A phenylalanine on one of the target's helices sat at the center of the binding site, surrounded by largely acidic and polar residues. The target was a halobacterial output domain-containing protein from Haloarculaceae, or possibly one domain of it, and the binder was a nanobody (VHH).

Target sequence: MVDEPSSDDESPKRSLIKREVEPAEDEANFRVLETIADVEGVDVTALPPLYERIDHILDHLFDTPPAPEAQVVITFSYYGYRVRVDQEGHIELTRLNGAPESWNGQS

Starting binder sequence: QVQLVETGGGLVQPGGSLRLSCTASGFTFSKSVMTWYRQAPGKQRELVAVITSRDLKKNYTDSVRGRFTISRDNTKNMVYLQMNSLKPEDTAVYYCNVLSGKSWGQGTQVTVSS

The predicted pose of the binder on its target:
Amino acid sequence: MVDEPSSDDESPKRSLIKREVEPAEDEANFRVLETIADVEGVDVTALPPLYERIDHILDHLFDTPPAPEAQVVITFSYYGYRVRVDQEGHIELTRLNGAPESWNGQS
Amino acid sequence: QVQLVETGGGLVQPGGSLRLSCTASGFTFSKSVMTWYRQAPGKQRELVAVITSRDLKKNYTDSVRGRFTISRDNTKNMVYLQMNSLKPEDTAVYYCNVLSGKSWGQGTQVTVSS
């Protein structure tokens, strides 16, 4: 974990959430939903269907994955988060501030 | 080809119980996160219960927690939903699926009425 100084507010740490899951045969879709549900304090059943937002993009990230040297990372927006997930099971969530991740306080 | 066959529905009085069964084929069942959904007339299909494949973690929507139990038998490629203390609000067609599945079976009707 990097503990380098942030700007002038602890809020940046709250807006970036890191989790690690085992990239076993359990589907990446479920682990992303589980991570978001945990952060939101709800059950995964309360979240909208992920596949209706991103189709099949995650289906093979953990199961029959790309070659390890490809180091595939998938990034998408879902449920108010910018989601990053890789083949090793690292999940990063960034809260969206009313705009794409490129927002820097304009709204 | 994915095939899902739901059985075990029926007409039951409030407070009664039913056990739904789902037979699955056309995919690697033992590696799949399995789900039960339900759809009442005029409403969107909602996710009711989830069971993972490896650690058998179970999740439930708030309205059924404590009353419904999802389980699976990987040797028979079956998933189950034990429904206890049924309420009229549980009336719906119930469907099983893989969490990310786009293919649906015919479902099984559960009707809770006095």

All structures and outcomes described here were computed, and no affinity was measured. Residues are numbered sequentially along each chain, without an antibody numbering scheme. Each design was built on and compared with the current lead, initially the starting binder, and its substitutions were carried forward only if it became the new lead.

## Design 1

The first substitution was L to G at position 99, in CDR3, where the leucine lay against target N29, F30 and L33. Predicted affinity decreased sharply. No reliable binding mode emerged, probably because glycine left this hydrophobic patch uncovered.

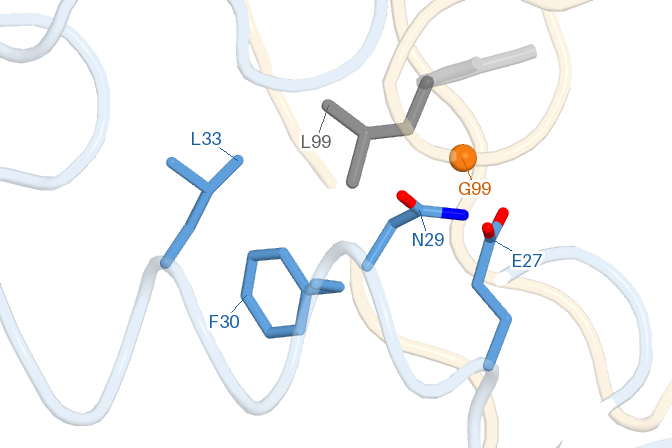
L to G at position 99, with the old residue in gray, the new one in orange and target E27, N29, F30 and L33 in blue. Here and below, any dashes link polar atoms that lie close in one sampled model; a bond that most other predictions lack is treated as absent in the text.

## Design 2

In CDR2, S to P at position 53 was combined with D to E at position 55. The serine had hydrogen-bonded to target D26, while the aspartate, also near D26, had formed a salt bridge with target R31. The pair was computed to be highly unfavorable, and the binder could not be placed with confidence. Proline lacks a hydroxyl and restricts the backbone, but its effect was not isolated.

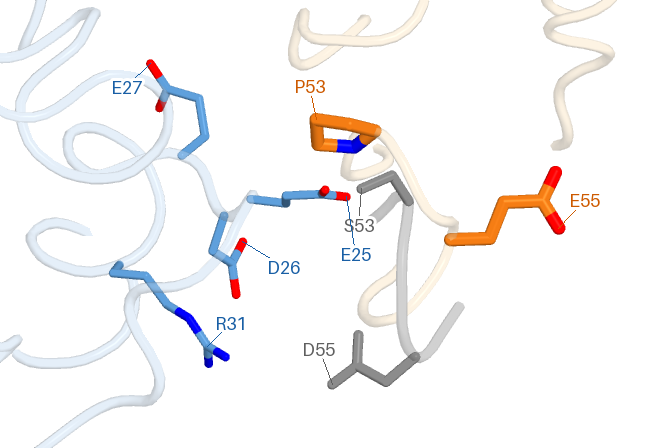
S to P at position 53 and D to E at position 55, with target E25, D26, E27 and R31.

## Design 3

D to Q at position 55 and K to H at position 57 replaced the CDR2 residues that formed salt bridges with target R31 and E34, respectively. This design was much less likely to bind, by the model. Its position on the target was uncertain, perhaps because two largely neutral side chains could not sustain those charge pairs.

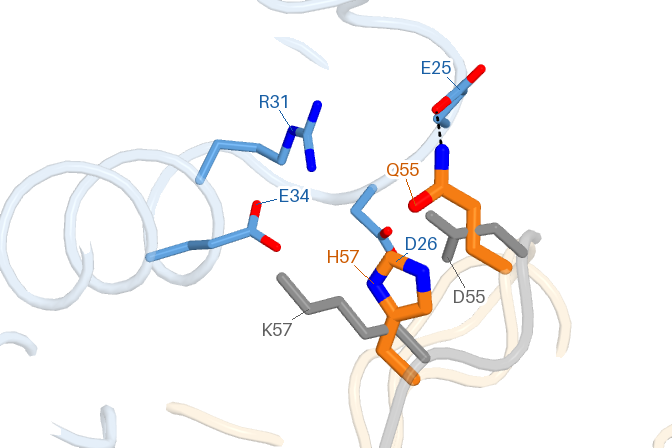
D to Q at position 55 and K to H at position 57, with target D26, R31 and E34.

## Design 4

V to T at position 50 accompanied N to E at position 59, both in CDR2. The valine had touched target F30, and the asparagine had rested on target D43 and V44, hydrogen-bonding to D43. The result was a far poorer predicted binder with no dependable complex. Either a hydroxyl against the aromatic ring or a negative charge beside D43 could have been responsible.

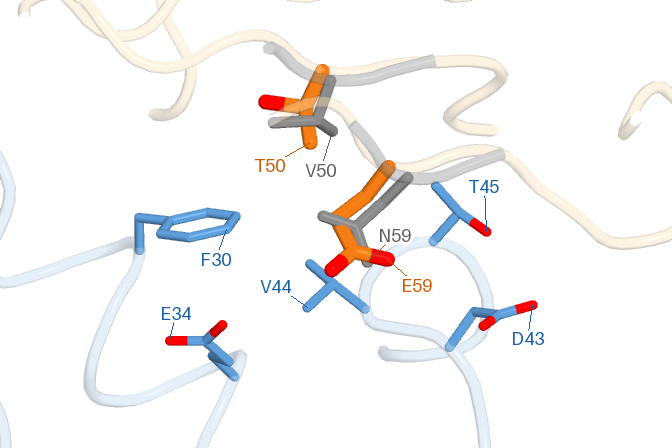
V to T at position 50 and N to E at position 59, with target F30, D43, V44 and T45.

## Design 5

S to Y at position 53 replaced the serine that hydrogen-bonded to target D26. The substitution was predicted to diminish binding. The tyrosine lay along target E25, D26 and E27 and bonded to the backbone of the last two. However, binder S100 lost its hydrogen bond to E27, binder N59 no longer nestled against target D43, and binder D62 approached that same acidic residue. Accommodating the ring may have cost more elsewhere than it gained locally.

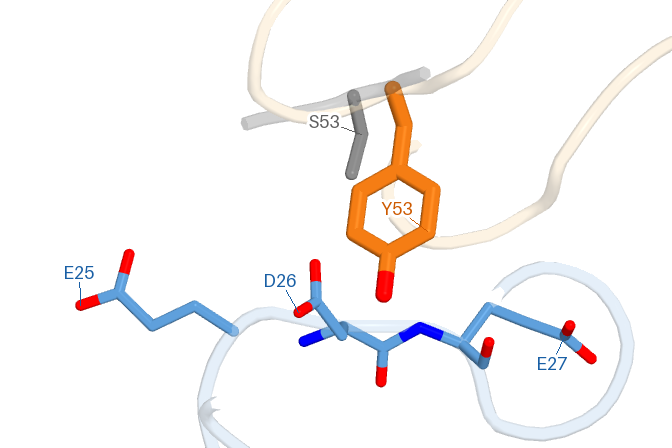
S to Y at position 53, with target E25, D26 and E27.

## Design 6

D to E at position 55, now alone, lengthened the side chain that paired with target R31 near target D26. Predicted affinity decreased. The glutamate made no persistent target contact, suggesting that keeping the charge was not enough to keep the salt bridge.

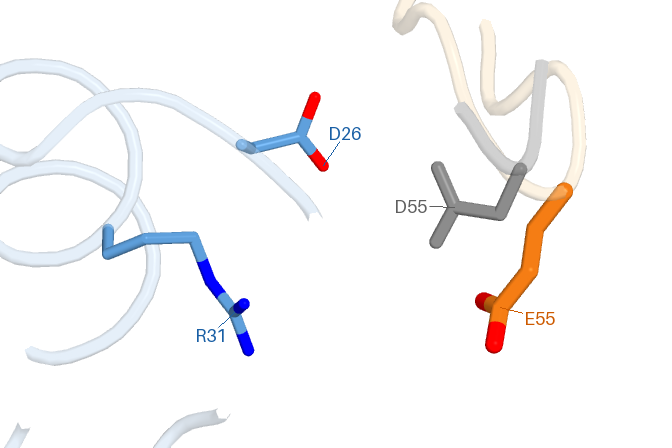
D to E at position 55, with target D26 and R31.

## Design 7

V to A at position 33, in CDR1, was paired with L to I at position 99. Both original residues had touched target F30, and the leucine had also reached target N29 and L33. The combination was computed to be strongly unfavorable and gave no convincing complex. Both replacements were nonpolar, so size or shape probably mattered at one or both positions.

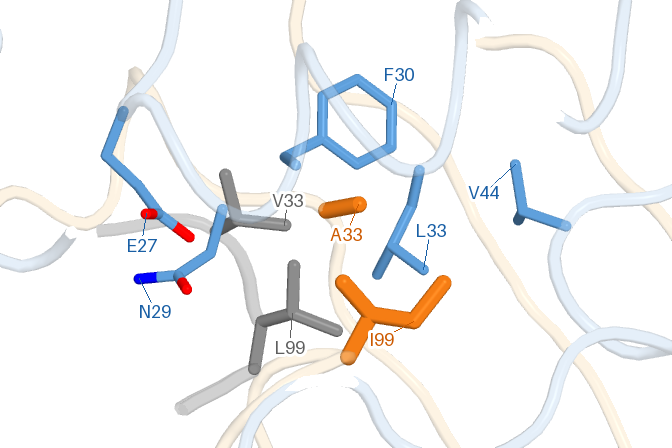
V to A at position 33 and L to I at position 99, with target E27, N29, F30 and L33.

## Design 8

R to D at position 54 reversed a charge in CDR2. The arginine had formed a salt bridge with target E22, touched target A24 and made a backbone hydrogen bond with target D26, although it lay near target R31. This design was less likely to bind, by the model, and its placement was unresolved. An aspartate may have been repelled by the acidic target loop.

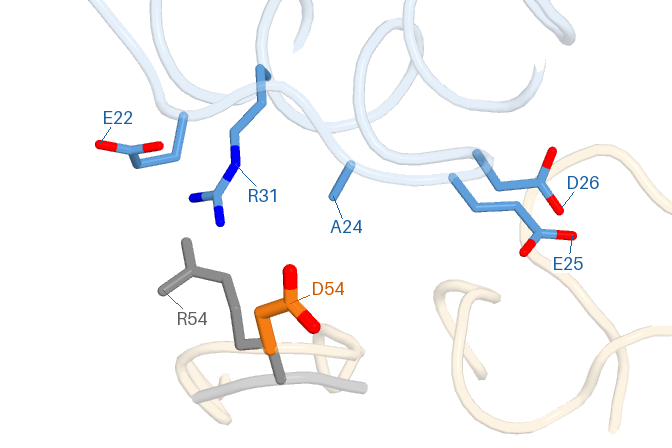
R to D at position 54, with target E22, A24, E25, D26 and R31.

## Design 9

K to Y at position 57 exchanged the salt-bridge partner of target E34 for an aromatic residue. Predicted affinity decreased greatly, and no trustworthy binding mode was found. Loss of the charge pair was a likely cause, although the ring's bulk may have contributed.

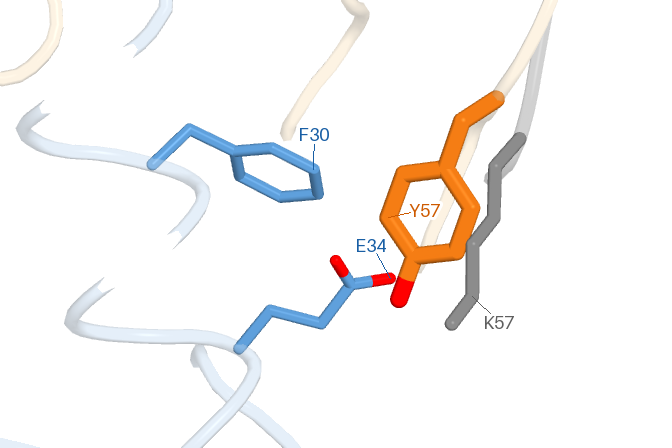
K to Y at position 57, with target F30 and E34.

## Design 10

K to Y at position 31, in CDR1, came with K to L at position 57. The first lysine had rested against target E25, and the second had paired with target E34. Together the substitutions were predicted to diminish binding severely, leaving the complex poorly defined. Removing two positive charges plausibly weakened attraction to this acidic surface.

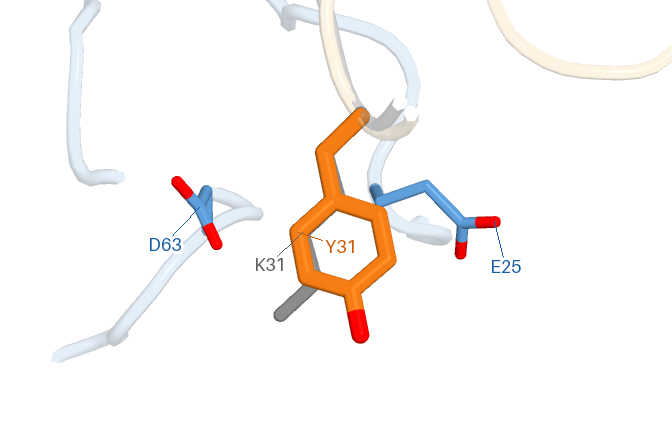
K to Y at position 31, with the variant overlaid on the earlier design's pose and target E25 and D63 shown.

## Design 11

S to K at position 32, in CDR1, and L to D at position 56, in CDR2, changed two residues that had no consistent contact with the target. Predicted affinity increased, and this design became the current lead. The lysine only grazed target E27 and D63, the aspartate made no lasting contact, and binder S100 lost its hydrogen bond to E27. Longer-range attraction between the lysine and the target's acids may have helped, but the two substitutions were not separated.

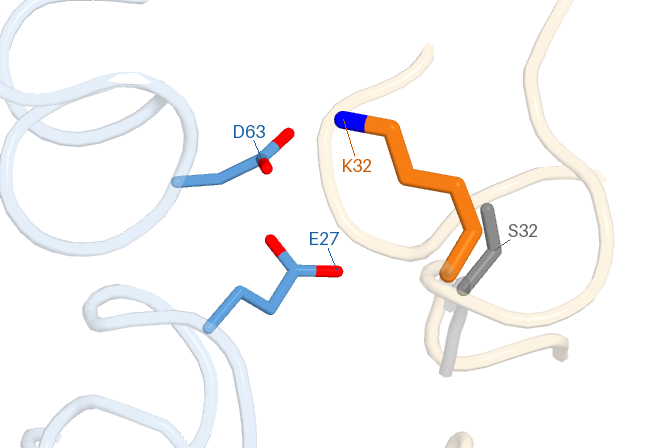
S to K at position 32, with target E27 and D63.

## Design 12

R to Y at position 54 was combined with S to K at position 100, in CDR3. In the current lead, the arginine lay against target E25 and the serine hydrogen-bonded to target D59. This was a much poorer predicted binder, with no reliable placement. The lysine may have crowded the CDR3 interface, or the arginine's charge may have been missed.

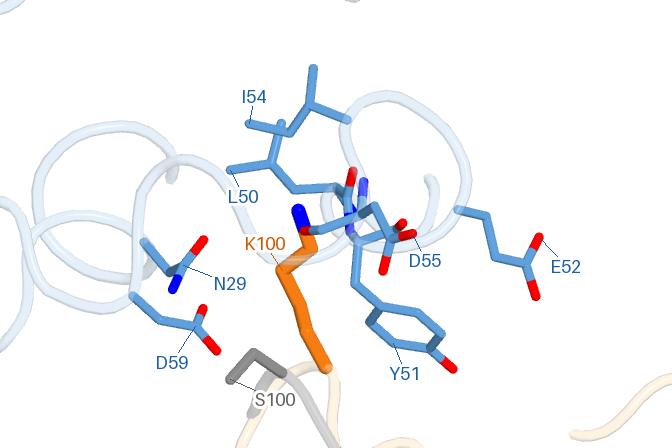
S to K at position 100, with the variant overlaid on the earlier design's pose and target N29, Y51, D55 and D59 among the residues shown.

## Design 13

D to S at position 55 removed a binder charge that, in the current lead, no longer had a steady partner on the target. The substitution was computed to be favorable and was carried forward. The serine also made no steady contact, but binder K57 now touched target F30. Meanwhile, binder D56 came near the like-charged target D26, and binder S53 lost a hydrogen bond to the backbone of target E25. Shedding an unpaired negative charge, which glutamate had retained, may have eased overall repulsion.

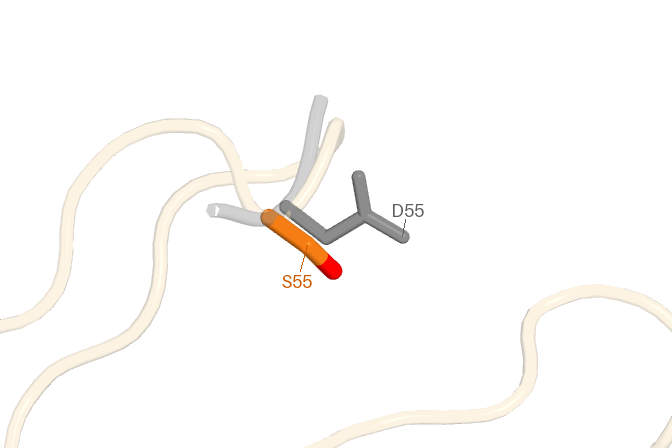
D to S at position 55, with no target residue near enough to be drawn.

## Design 14

L to A at position 99 shortened the side chain covering target N29, F30 and L33. Binding became far less likely, by the model, and no well-defined complex emerged. Like glycine, alanine was probably too small to cover the patch.

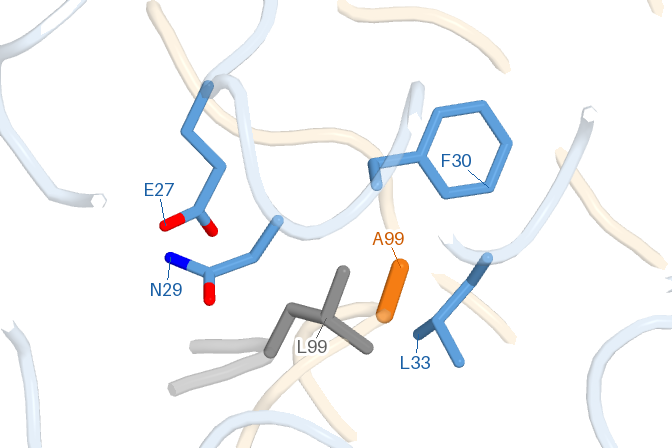
L to A at position 99, with target E27, N29, F30 and L33.

## Design 15

S to Y at position 100 replaced the serine bonded to target D59. Predicted affinity decreased. The tyrosine touched target N29, L33, P49, L50 and Y51 and hydrogen-bonded to the L50 backbone. Binder L99, however, lost contact with L33, and binder V33 lost its backbone hydrogen bond with target E27. The ring appeared to gain its contacts at the expense of more useful ones.

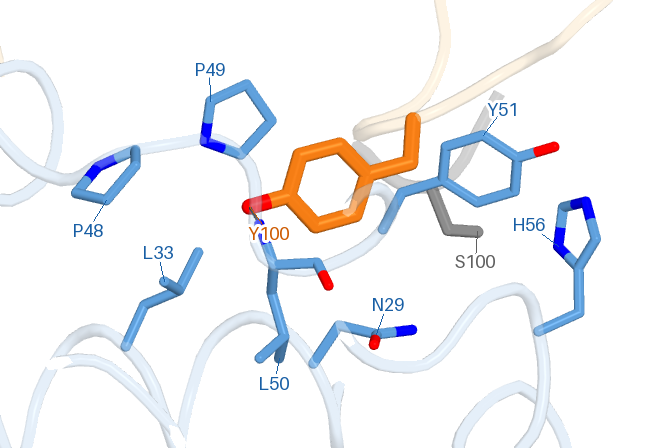
S to Y at position 100, with target N29, L33, P49, L50 and Y51.

## Design 16

L to F at position 99 and S to R at position 100 enlarged adjacent CDR3 residues. The leucine had covered target N29, F30 and L33, and the serine had bonded to target D59. The pair was predicted to diminish binding markedly. The phenylalanine kept the leucine's partners, while the arginine lay against target P49 and D55. Among other shifts, binder K32 gained a salt bridge with target E27, but binder V33, T52 and K57 lost their packing against target E27, D26 and F30, respectively. Added bulk at either position may have displaced the neighboring loops.

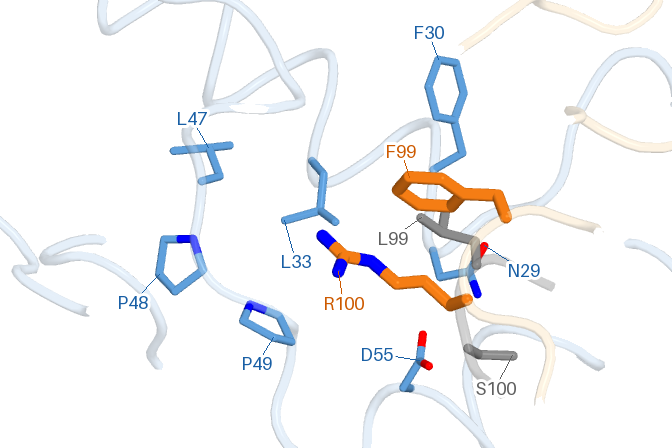
L to F at position 99 and S to R at position 100, with target N29, F30, L33, P49 and D55.

## Design 17

K to G at position 102 removed a CDR3 side chain that touched target Y51 and formed a salt bridge with target D55. The substitution was predicted to boost binding, making this design the current lead. The glycine had no persistent contact, and binder S100 exchanged its bond to target D59 for a backbone hydrogen bond with target H56. The loop may have settled more comfortably, but the contacts alone did not explain the gain.

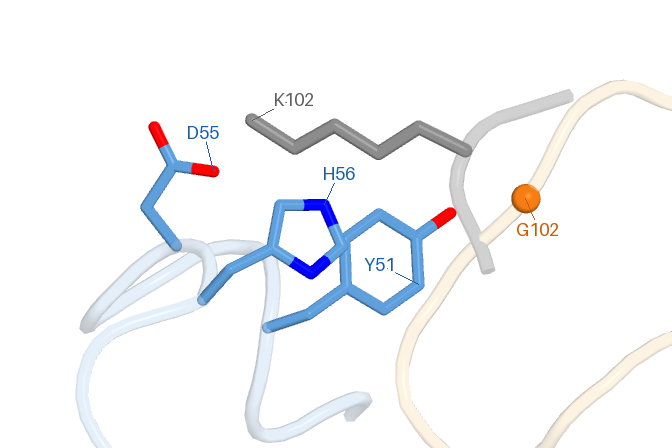
K to G at position 102, with target Y51, D55 and H56.

## Design 18

R to G at position 54 was paired with K to E at position 57. The arginine had by now only brushed target E25, whereas the lysine had lain against target F30 and E34, near target R31, and formed a salt bridge with E34. The combination was computed to be unfavorable. The glycine made no stable contact and the glutamate faced the like-charged E34, although binder S53 gained a backbone hydrogen bond with target D26. Charge reversal was a plausible cause, consistent with the other substitutions at position 57, but was not tested alone.

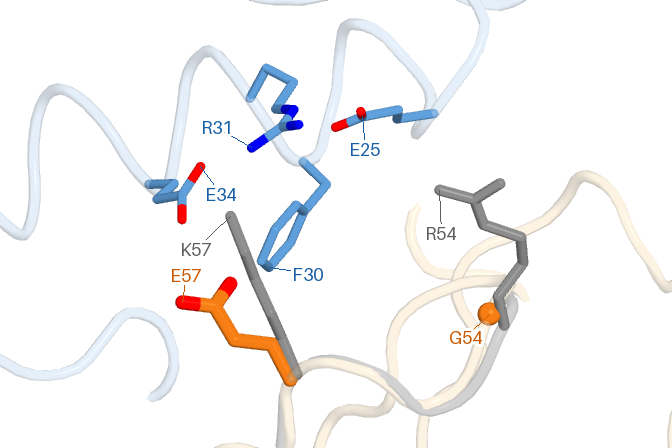
R to G at position 54 and K to E at position 57, with target E25, F30, R31 and E34.

## Design 19

K to V at position 32 replaced a lysine in marginal contact with target E27 and D59. The design was a poorer predicted binder. The valine had no steady partner, binder K31 lost a salt bridge with target D63, and binder V33 lost its backbone hydrogen bond with E27. The lysine may therefore have helped hold CDR1 against the acidic surface.

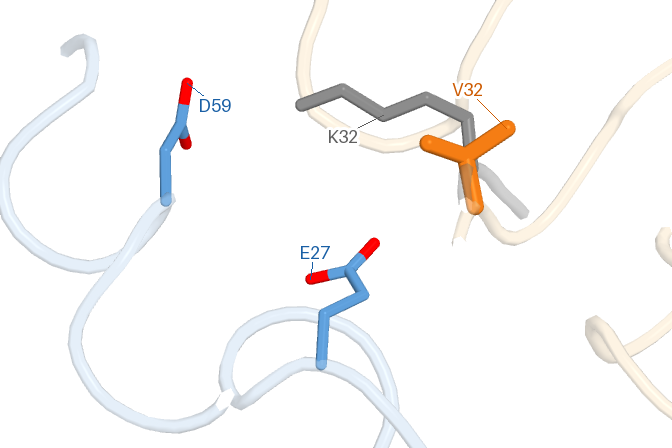
K to V at position 32, with target E27 and D59.

## Final design and target preferences

Design 17 was the best overall, a far better predicted binder than the starting nanobody, with a confidently modeled interface. It carried S to K at position 32, D to S at position 55, L to D at position 56 and K to G at position 102.

Final binder sequence: QVQLVETGGGLVQPGGSLRLSCTASGFTFSKKVMTWYRQAPGKQRELVAVITSRSDKKNYTDSVRGRFTISRDNTKNMVYLQMNSLKPEDTAVYYCNVLSGGSWGQGTQVTVSS

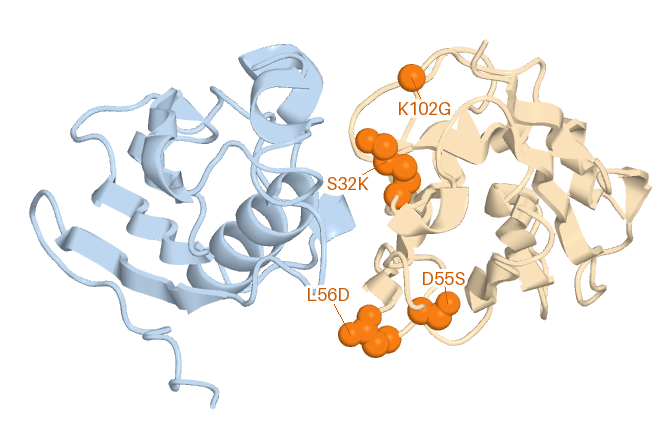
The whole final complex, with the target in pale blue, the binder in pale orange and the side chains that differ from the start as orange spheres.

The predictions favored a close-fitting aliphatic cluster around target F30, supplied by binder V33, V50 and L99 and flanked by T52. Leucine was preferred at position 99 in every comparison, as was lysine at position 57, opposite target E34. Binder N59 and framework residues L47, Y60, T61 and R65 engaged target D43 to T45, although none was varied alone.

Around this core, the predictions favored lysines at binder positions 31 and 32, near the target's acids, with serines at 53, 55 and 100 and glycine at 102. They disfavored shrinking binder L99, removing the positive charge at 57, placing an acid at 54, and introducing bulky side chains at 53 or 100, even when those made new contacts.